The target was the rpiR-type helix-turn-helix domain of HexR, a transcriptional regulator from Escherichia coli.

Target sequence: MNMLEKIQSQLEHLSKSERKVAEVILASPDNAIHSSIAAMALEANVSEPTVNRFCRSMDTRGFPDFKLHLAQSLANG

Its binding site was a largely polar surface of helices and connecting loops, and the binder was a nanobody (VHH).

Starting nanobody: EVQLVESGGGLVQPGGSLRLSCAASGFTLSDNVMSWVRQAPGKGLEWIGRIVENGYTYYNPSLKSLVTISRDNSKNTLYLQMNSLRAEDTATYYCARESDEYGEEYDIWGQGTTVTVSS

Structure prediction before any mutation:
């Protein structure tokens, strides 16, 4: 399952704050792979810990690891 | 005032089971994301798992087969069921409310309840 499909499938399982992160990423995945964790938190209007929690919900080790998986999904798609 | 109170800790033999409780007051559990965290003597904090607003749960992969988090919204109480306990599960167990503020992972902590796994 690629990362975009995983995010979509998990939307209803995320916390309200994590869903904000998911929605920003789904709206512009290319922008997300170039974002810092601070930029992502600001854009989604959440804390950086919330961005990290979102990444763990996607079975990744943190935002850098999440971006790697997302970039792989975009390259293969 | 907001408060979290853990209970249910104690002495248990290896292989045993234990259910911890976390009673919340001053806020509604189901409007918040809650975590269980533990600290073994002389060690750092270890995240166990979390339950989000709609009841979905996430677990530390190394503990997933041993623990279950649940919530009783009518009692405003969070639970941690632990099975097949081992000496390395000896720790103080805390429930905590997740924070969405910069620089703060949790904004409310309980005092903790101590679990000792020993023969």
């Amino acid at each position: 399952m690629n990362m975009l499909e995983k995010i979509q499938s998990q939307l209803e399982h995320l916390s309200k704050s994590e869903r904000k992160v998911a929605e920003v990423i789904l709206a512009s995945p290319d922008n997300a792979i170039h974002s810092s964790i601070a930029a992502m938190a600001l854009e989604a209007n959440v804390s950086e810990p919330t961005v990290n929690r979102f990444c763990r919900s996607m079975d990744t080790r943190g935002f850098p690891d999440f971006k790697l998986h997302l970039a792989q999904s975009l390259a293969n798609g | 005032e907001v408060q979290l109170v853990e209970s249910g800790g104690g002495l248990v033999q290896p292989g045993g089971s234990l259910r911890l409780s976390c009673a919340a007051s001053g806020f509604t559990l189901s409007d918040n994301v809650m975590s269980w965290v533990r600290q073994a003597p002389g060690k750092g904090l270890e995240w166990i798992g979390r339950i989000v607003e709609n009841g979905y749960t996430y677990y530390n992969p190394s503990l997933k087969s041993l623990v279950t988090i649940s919530r009783d919204n009518s009692k405003n109480t969070l639970y941690l069921q632990m099975n097949s306990l081992r000496a390395e599960d000896t720790a103080t167990y805390y429930c905590a409310r997740e924070s969405d503020e910069y620089g703060e992972e949790y904004d409310i902590w309980g005092q903790g309840t101590t679990v000792t796994v020993s023969s």

Residues are numbered sequentially along each chain, without an antibody numbering scheme. At the start, the binder's CDR2 lay mainly along the target stretch from Glu12 to Glu18, while CDR3 reached target Ser17, Val46, Ser47, Thr50 and Arg53. All structures and outcomes here are computational predictions, with no experiment behind them. Each variant was made from the current lead, initially the starting nanobody, and compared with it.

The first variant, p.Val52His/p.Tyr56Glu, ranked far worse. In the current lead, these CDR2 residues rested against the target, valine on Ser15 and tyrosine on His13. The variant could not be placed reliably, so its contacts were unknown. Crowding by the larger histidine and loss of the aromatic ring were both plausible causes.

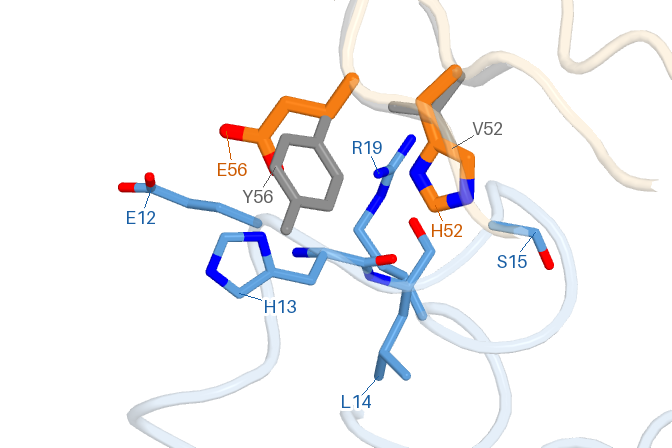
The swaps p.Val52His/p.Tyr56Glu near target Glu12 to Ser15 and Arg19, with the old binder laid onto the new pose, old side chains in gray, new ones in orange and target residues in blue. Here and below, any dashes link polar atoms that lie close in one sampled model; the text follows the consensus of the predictions, so the two can differ.

With p.Val52Asn/p.Tyr58Thr/p.Ser99Tyr, predicted binding was greatly reduced. Binder Val52 had touched target Ser15, while binder Tyr58 had hydrogen-bonded to the target's His13 backbone and leaned on its Ser57. In CDR3, the Ser99 backbone had bonded to target Arg53. No dependable complex emerged. Threonine may have been too short to replace tyrosine, or the new ring at 99 too bulky.

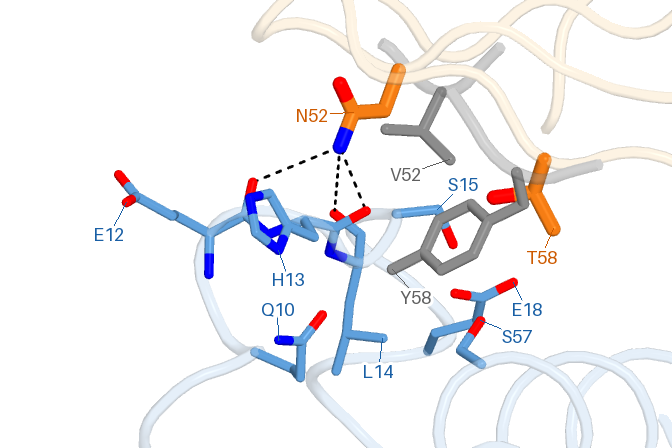
The swaps p.Val52Asn/p.Tyr58Thr beside target His13, Ser15, Glu18 and Ser57.

The single swap p.Asp100His ranked worse. This CDR3 aspartate had hydrogen-bonded to target Ser17, Ser47 and Thr50 and to the Ser47 backbone, and had lain against target Val46. A small carboxylate suits such a cluster of hydrogen-bond donors. Histidine probably fitted it less well, although the variant's position was too uncertain to confirm this.

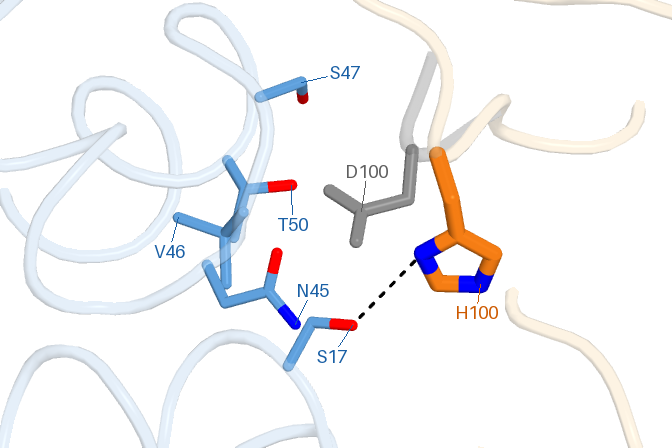
The swap p.Asp100His among target Ser17, Asn45, Val46, Ser47 and Thr50.

On its own, p.Val52Asn left predicted binding essentially unchanged and was not kept. Asparagine still sat against target Ser15 and added a hydrogen bond to the target's His13 backbone. Binder Asn54 gained bonds to the backbone of target His13 and Leu14, whereas binder Tyr58 lost its bond to His13. Binder Arg50 exchanged its contact with target Arg53 for a bond to target Ser57. Gains and losses apparently balanced, suggesting that this swap alone did not explain the earlier triple variant's drop.

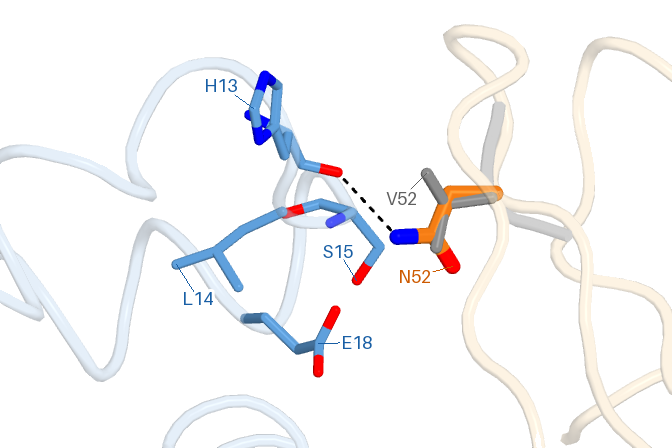
The swap p.Val52Asn next to target His13, Leu14, Ser15 and Glu18.

Predicted binding fell sharply with p.Glu53Gln/p.Tyr56Thr. Binder Glu53, in CDR2, had lain across target Ser15 and Lys16 and hydrogen-bonded to the Lys16 backbone. The swaps removed both a negative charge near that lysine and the ring that covered target His13. Either loss could have mattered, and there was no trustworthy arrangement to distinguish them.

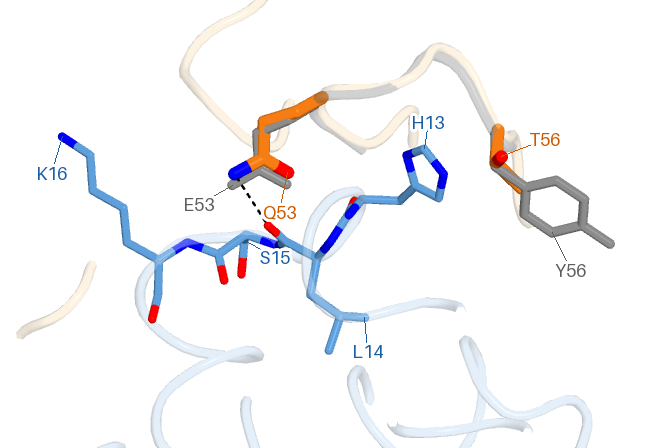
The swaps p.Glu53Gln/p.Tyr56Thr along target His13 to Lys16, with the old binder superposed on the new pose.

The variant p.Glu53Ser/p.Ser99Gln/p.Glu101Leu ranked much worse. Previously, binder Glu53 had met target Ser15 and Lys16, the binder's Ser99 backbone had held target Arg53, and binder Glu101 had only grazed target Ser47. New contacts could not be assigned. Removing acidic groups may have been costly at a site rich in lysine and arginine, but no swap could be singled out.

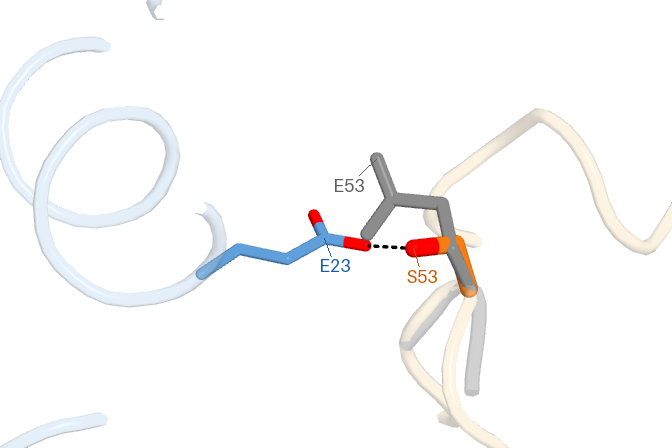
The swap p.Glu53Ser with target Glu23, the old binder overlaid on the new pose.

For p.Glu53Thr/p.Tyr58Ala/p.Tyr102His, predicted binding was again strongly reduced. Binder Tyr102 had made no consistent contact, but the other swaps disturbed the CDR2 surface facing target His13, Ser15, Lys16 and Ser57. Alanine at 58 offered neither the hydroxyl nor the broad ring of tyrosine. This was one possible cause, as the variant found no well-defined position.

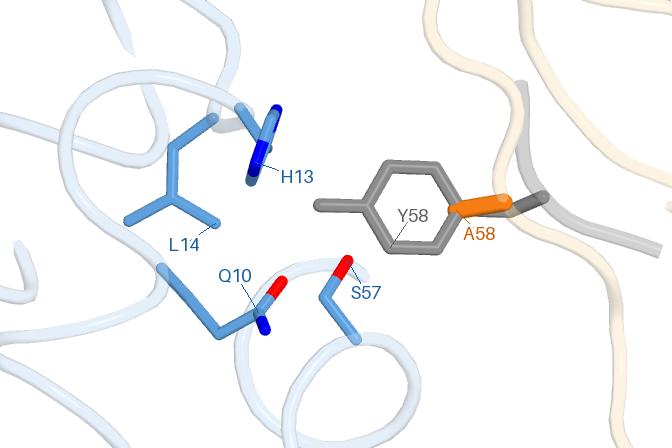
The swap p.Tyr58Ala near target Gln10, His13, Leu14 and Ser57.

The CDR3 swap p.Glu105Val ranked about level with the current lead, which stayed in place. Both residues hydrogen-bonded to target Arg53 through their backbone, which probably explained why such different side chains were tolerated. Elsewhere, binder Tyr102 came to rest on target Ser47, and binder Arg50 stopped packing against target Arg53.

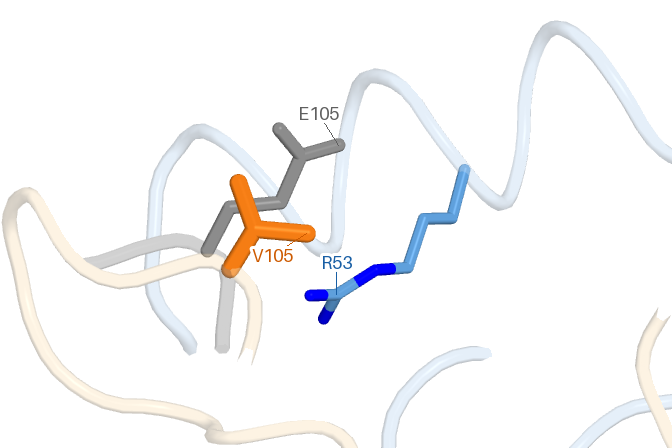
The swap p.Glu105Val beside target Arg53.

Predicted binding was reduced by p.Asp100Phe. Phenylalanine leaned on target Ser17 but could not reproduce the aspartate's hydrogen bonds to target Ser17, Ser47 and Thr50. Binder Ser99 also lost its backbone bond to target Arg53. New contacts from binder Tyr102 to target Ala41 and Leu42 evidently did not compensate. Together with the histidine result, this suggested that the polar patch preferred a small acceptor to a ring.

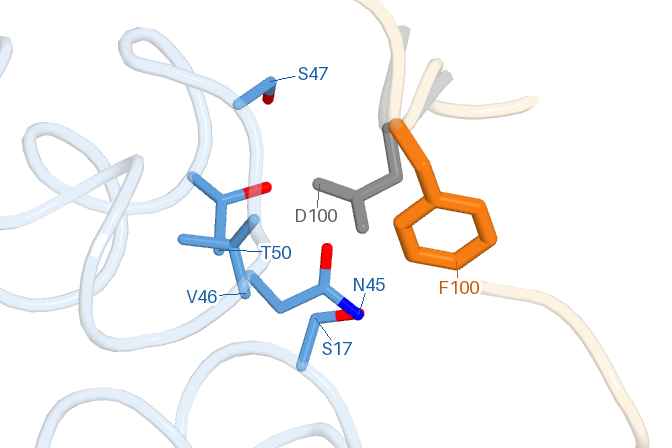
The swap p.Asp100Phe with target Ser17, Asn45, Val46, Ser47 and Thr50.

The variant p.Tyr56Leu ranked far worse. Tyrosine had lain against target His13, and with leucine the nanobody no longer settled convincingly on the target. Because this swap came alone, it showed that binder position 56 was sensitive in itself. A flat aromatic ring probably suited the histidine better than a branched aliphatic chain, and its loss may also have hurt the earlier glutamate and threonine variants.

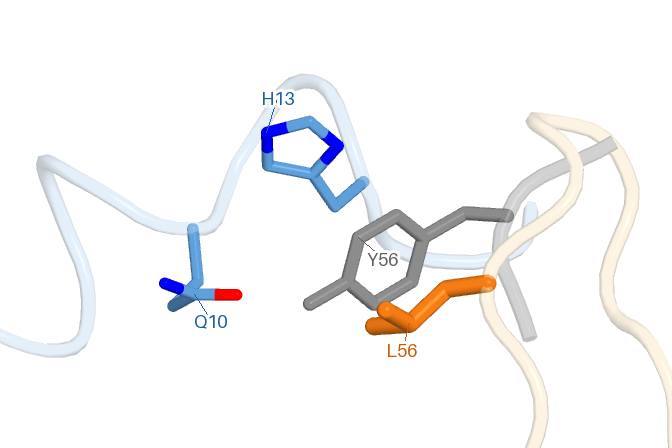
The swap p.Tyr56Leu next to target Gln10 and His13.

A large reduction in predicted binding followed p.Asn32Tyr/p.Glu104Asp/p.Tyr106Phe. None of the original residues, Asn32 in CDR1 or Glu104 and Tyr106 in CDR3, had been in stable contact with the target, and the variant's placement was unreliable. Contacts did not explain the result, although altered loop shape was a possibility.

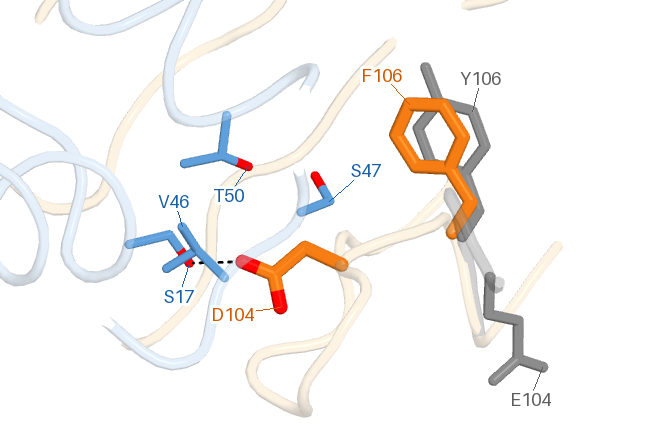
The swaps p.Glu104Asp/p.Tyr106Phe with target Ser17, Val46, Ser47 and Thr50, the old binder superposed on the new pose.

The pair p.Gly103Pro/p.Tyr106Phe also ranked much worse. Neither CDR3 position had held the target consistently, and no clear complex was obtained, so any cause was probably indirect. Proline restricts a backbone that glycine leaves flexible. However, this variant and the previous one both removed the hydroxyl of binder Tyr106, a swap never tested alone.

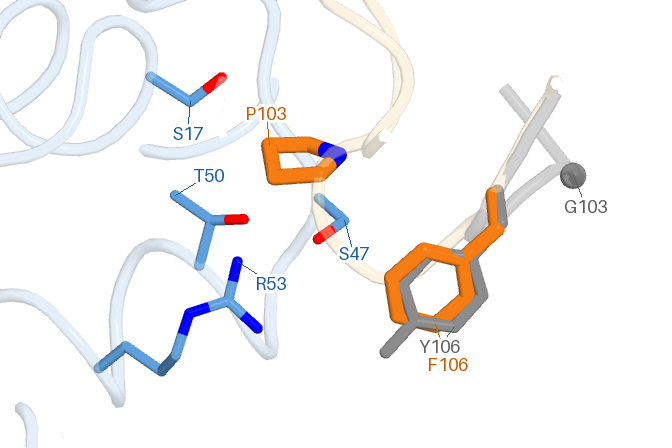
The swaps p.Gly103Pro/p.Tyr106Phe with target Ser17, Ser47, Thr50 and Arg53, the old binder overlaid on the new pose.

By itself, p.Glu53Trp greatly reduced predicted binding. A bulky neutral ring replaced the glutamate that had fitted against target Ser15 and bonded to the target's Lys16 backbone, leaving the binding geometry unresolved. Size, lost charge or lost hydrogen bonding could each have contributed. A preference for glutamate here also fitted the glutamine, serine and threonine variants, though those carried other swaps.

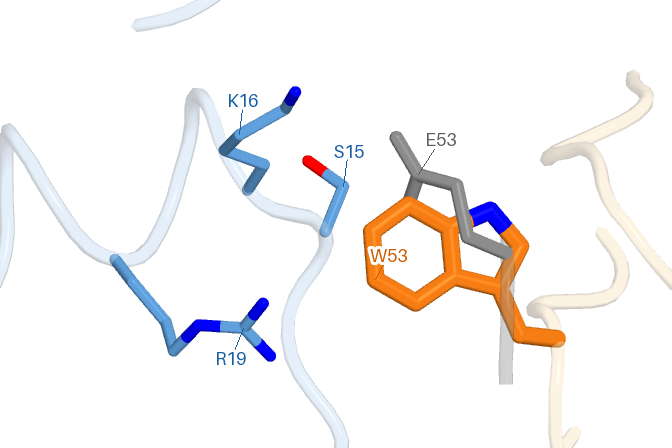
The swap p.Glu53Trp near target Ser15, Lys16 and Arg19.

The variant p.Asn54Gly/p.Ser99Gly/p.Glu101Asp ranked slightly better and became the current lead. Where binder Glu101 had merely brushed target Ser47, the shorter Asp101 formed a salt bridge with target Lys20, hydrogen-bonded to target Ser17, rested on target Val46 and paired backbone to backbone with Ser47. It partly took over from binder Asp100, which lost its Val46 and Ser47 contacts. The glycines at 54 and 99 gave up bonds to the target's Glu12 backbone and Arg53, respectively, while binder Glu105 gained a salt bridge to that arginine. These trades may explain the small net gain, which could not be credited to any one swap.

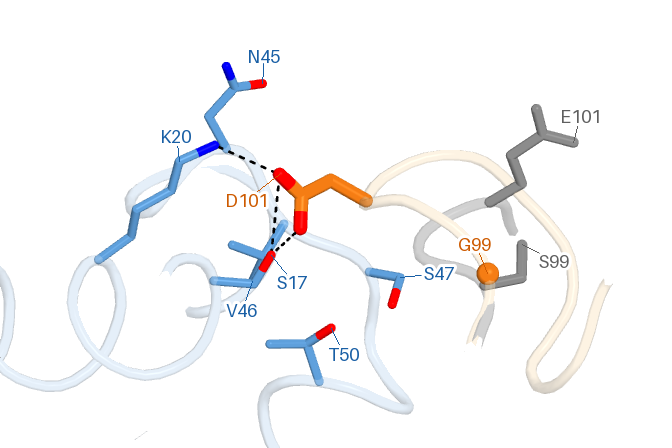
The swaps p.Ser99Gly/p.Glu101Asp with target Ser17, Lys20, Val46 and Ser47, the old binder laid onto the new pose.

Against this new lead, p.Tyr56Ser/p.Asp101Ser ranked far worse. The serines removed the ring on target His13 and the carboxylate that engaged target Ser17 and Lys20, and no credible placement remained. Since replacing binder Tyr56 with leucine had been enough for a large drop, the result said little about position 101 separately.

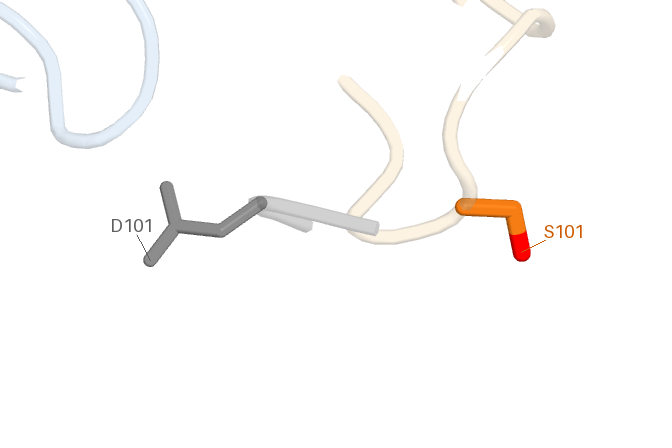
The swap p.Asp101Ser with the old binder superposed on the new pose and no target residue near enough to draw.

With p.Val33Pro/p.Gly54Asn, predicted binding was greatly improved, and both swaps passed into the current lead. Restoring binder Asn54 brought back its hydrogen bond to the target's Glu12 backbone. In CDR1, Pro33 only skimmed target Ser15, as valine had. Framework Trp47 gained contact with target Arg56, and binder Glu105 lost its salt bridge to target Arg53. The recovered bond may have helped, and proline may have steadied its loop, but their shares were not separated and the contacts did not fully explain so large a gain.

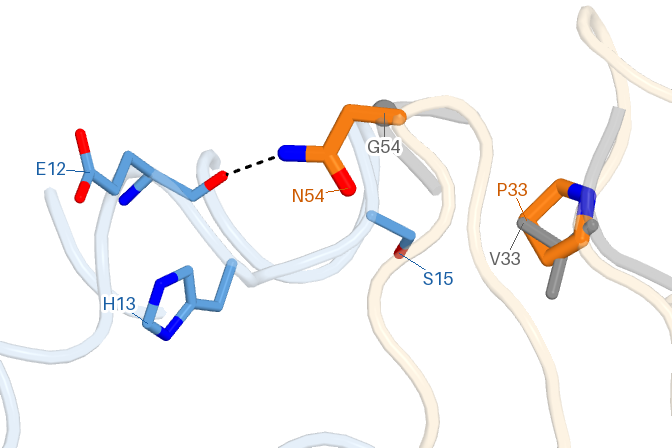
The swaps p.Val33Pro/p.Gly54Asn near target Glu12, His13 and Ser15.

The CDR2 pair p.Arg50Gln/p.Asn54Tyr ranked worse. Binder Arg50 had formed a salt bridge with target Glu18 while lying against the like-charged target Arg53. Glutamine avoided that repulsion but made only a hydrogen bond to Glu18. Tyrosine at 54 leaned on target Lys16 instead of bonding to the target's Glu12 backbone. Binder Tyr58 lost its bond to target His13 and touched target Gln10, while binder Tyr56 gained a bond to His13 and binder Pro33 settled on target Ser15. The lost polar interactions seemingly outweighed these additions.

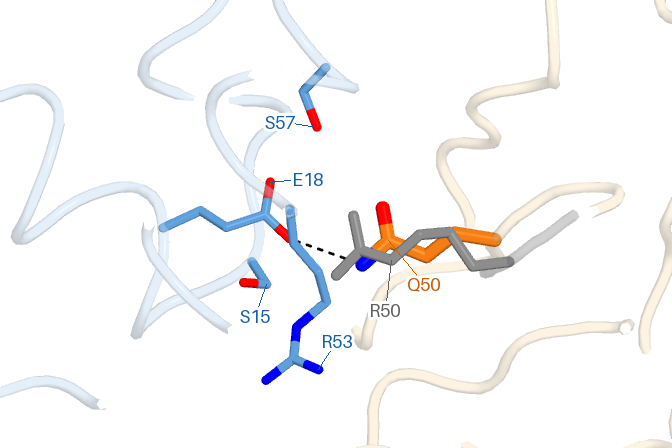
The swap p.Arg50Gln among target Ser15, Glu18, Arg53 and Ser57.

The swap p.Tyr102Gln slightly improved predicted binding and was kept. In the current lead, this CDR3 tyrosine had come to hydrogen-bond with target Asn45, and glutamine did the same. The contacts therefore offered no explanation, though a smaller, flexible amide might have suited this polar loop.

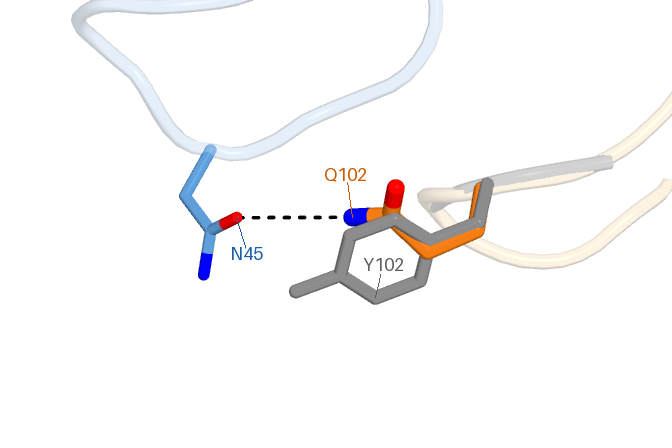
The swap p.Tyr102Gln beside target Asn45.

That variant was the best overall, ranking far better than the start with a confidently predicted interface. It carried p.Val33Pro/p.Ser99Gly/p.Glu101Asp/p.Tyr102Gln, with position 54 back at its original asparagine.

Final nanobody: EVQLVESGGGLVQPGGSLRLSCAASGFTLSDNPMSWVRQAPGKGLEWIGRIVENGYTYYNPSLKSLVTISRDNSKNTLYLQMNSLRAEDTATYYCAREGDDQGEEYDIWGQGTTVTVSS

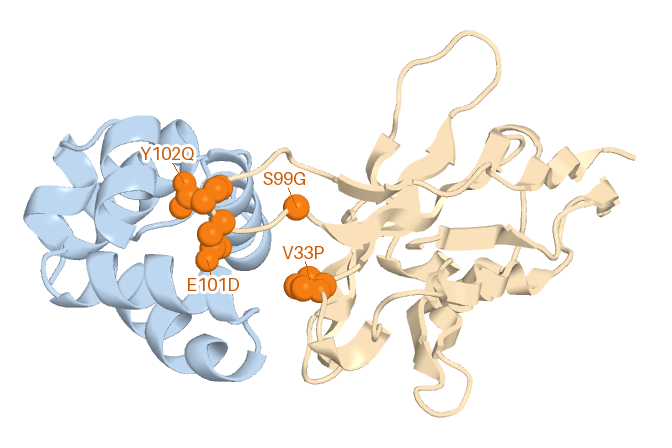
The whole final complex, with the target in pale blue, the binder in pale orange and side chains that differ from the start as orange spheres.

Overall, the predictions favored a binder that kept its original CDR2. The clearest preferences were tyrosine at 56 against target His13 and glutamate at 53 against target Ser15 and Lys16. Combined swaps gave less direct support to arginine at 50 for target Glu18, asparagine at 54 for the target's Glu12 backbone and tyrosine at 58 between target His13 and Ser57. Binder position 52 accepted valine or asparagine, and the favored CDR1 carried proline at 33.

In CDR3, the predictions favored a short acidic side chain at the patch formed by target Ser17, Lys20, Val46 and Ser47. Binder Asp100 served that area initially and Asp101 in the final design, accompanied by glycine at 99 and glutamine at 102. Target Arg53 was met by the charge of binder Glu98 and the backbone of position 105, where valine was also tolerated. The changes to avoid, on this modelled evidence, were rings in place of binder Glu53 or Asp100, removal of the CDR2 tyrosines, and combined swaps involving binder positions 103, 104 and 106, which fared badly even though those residues had no lasting contact with the target.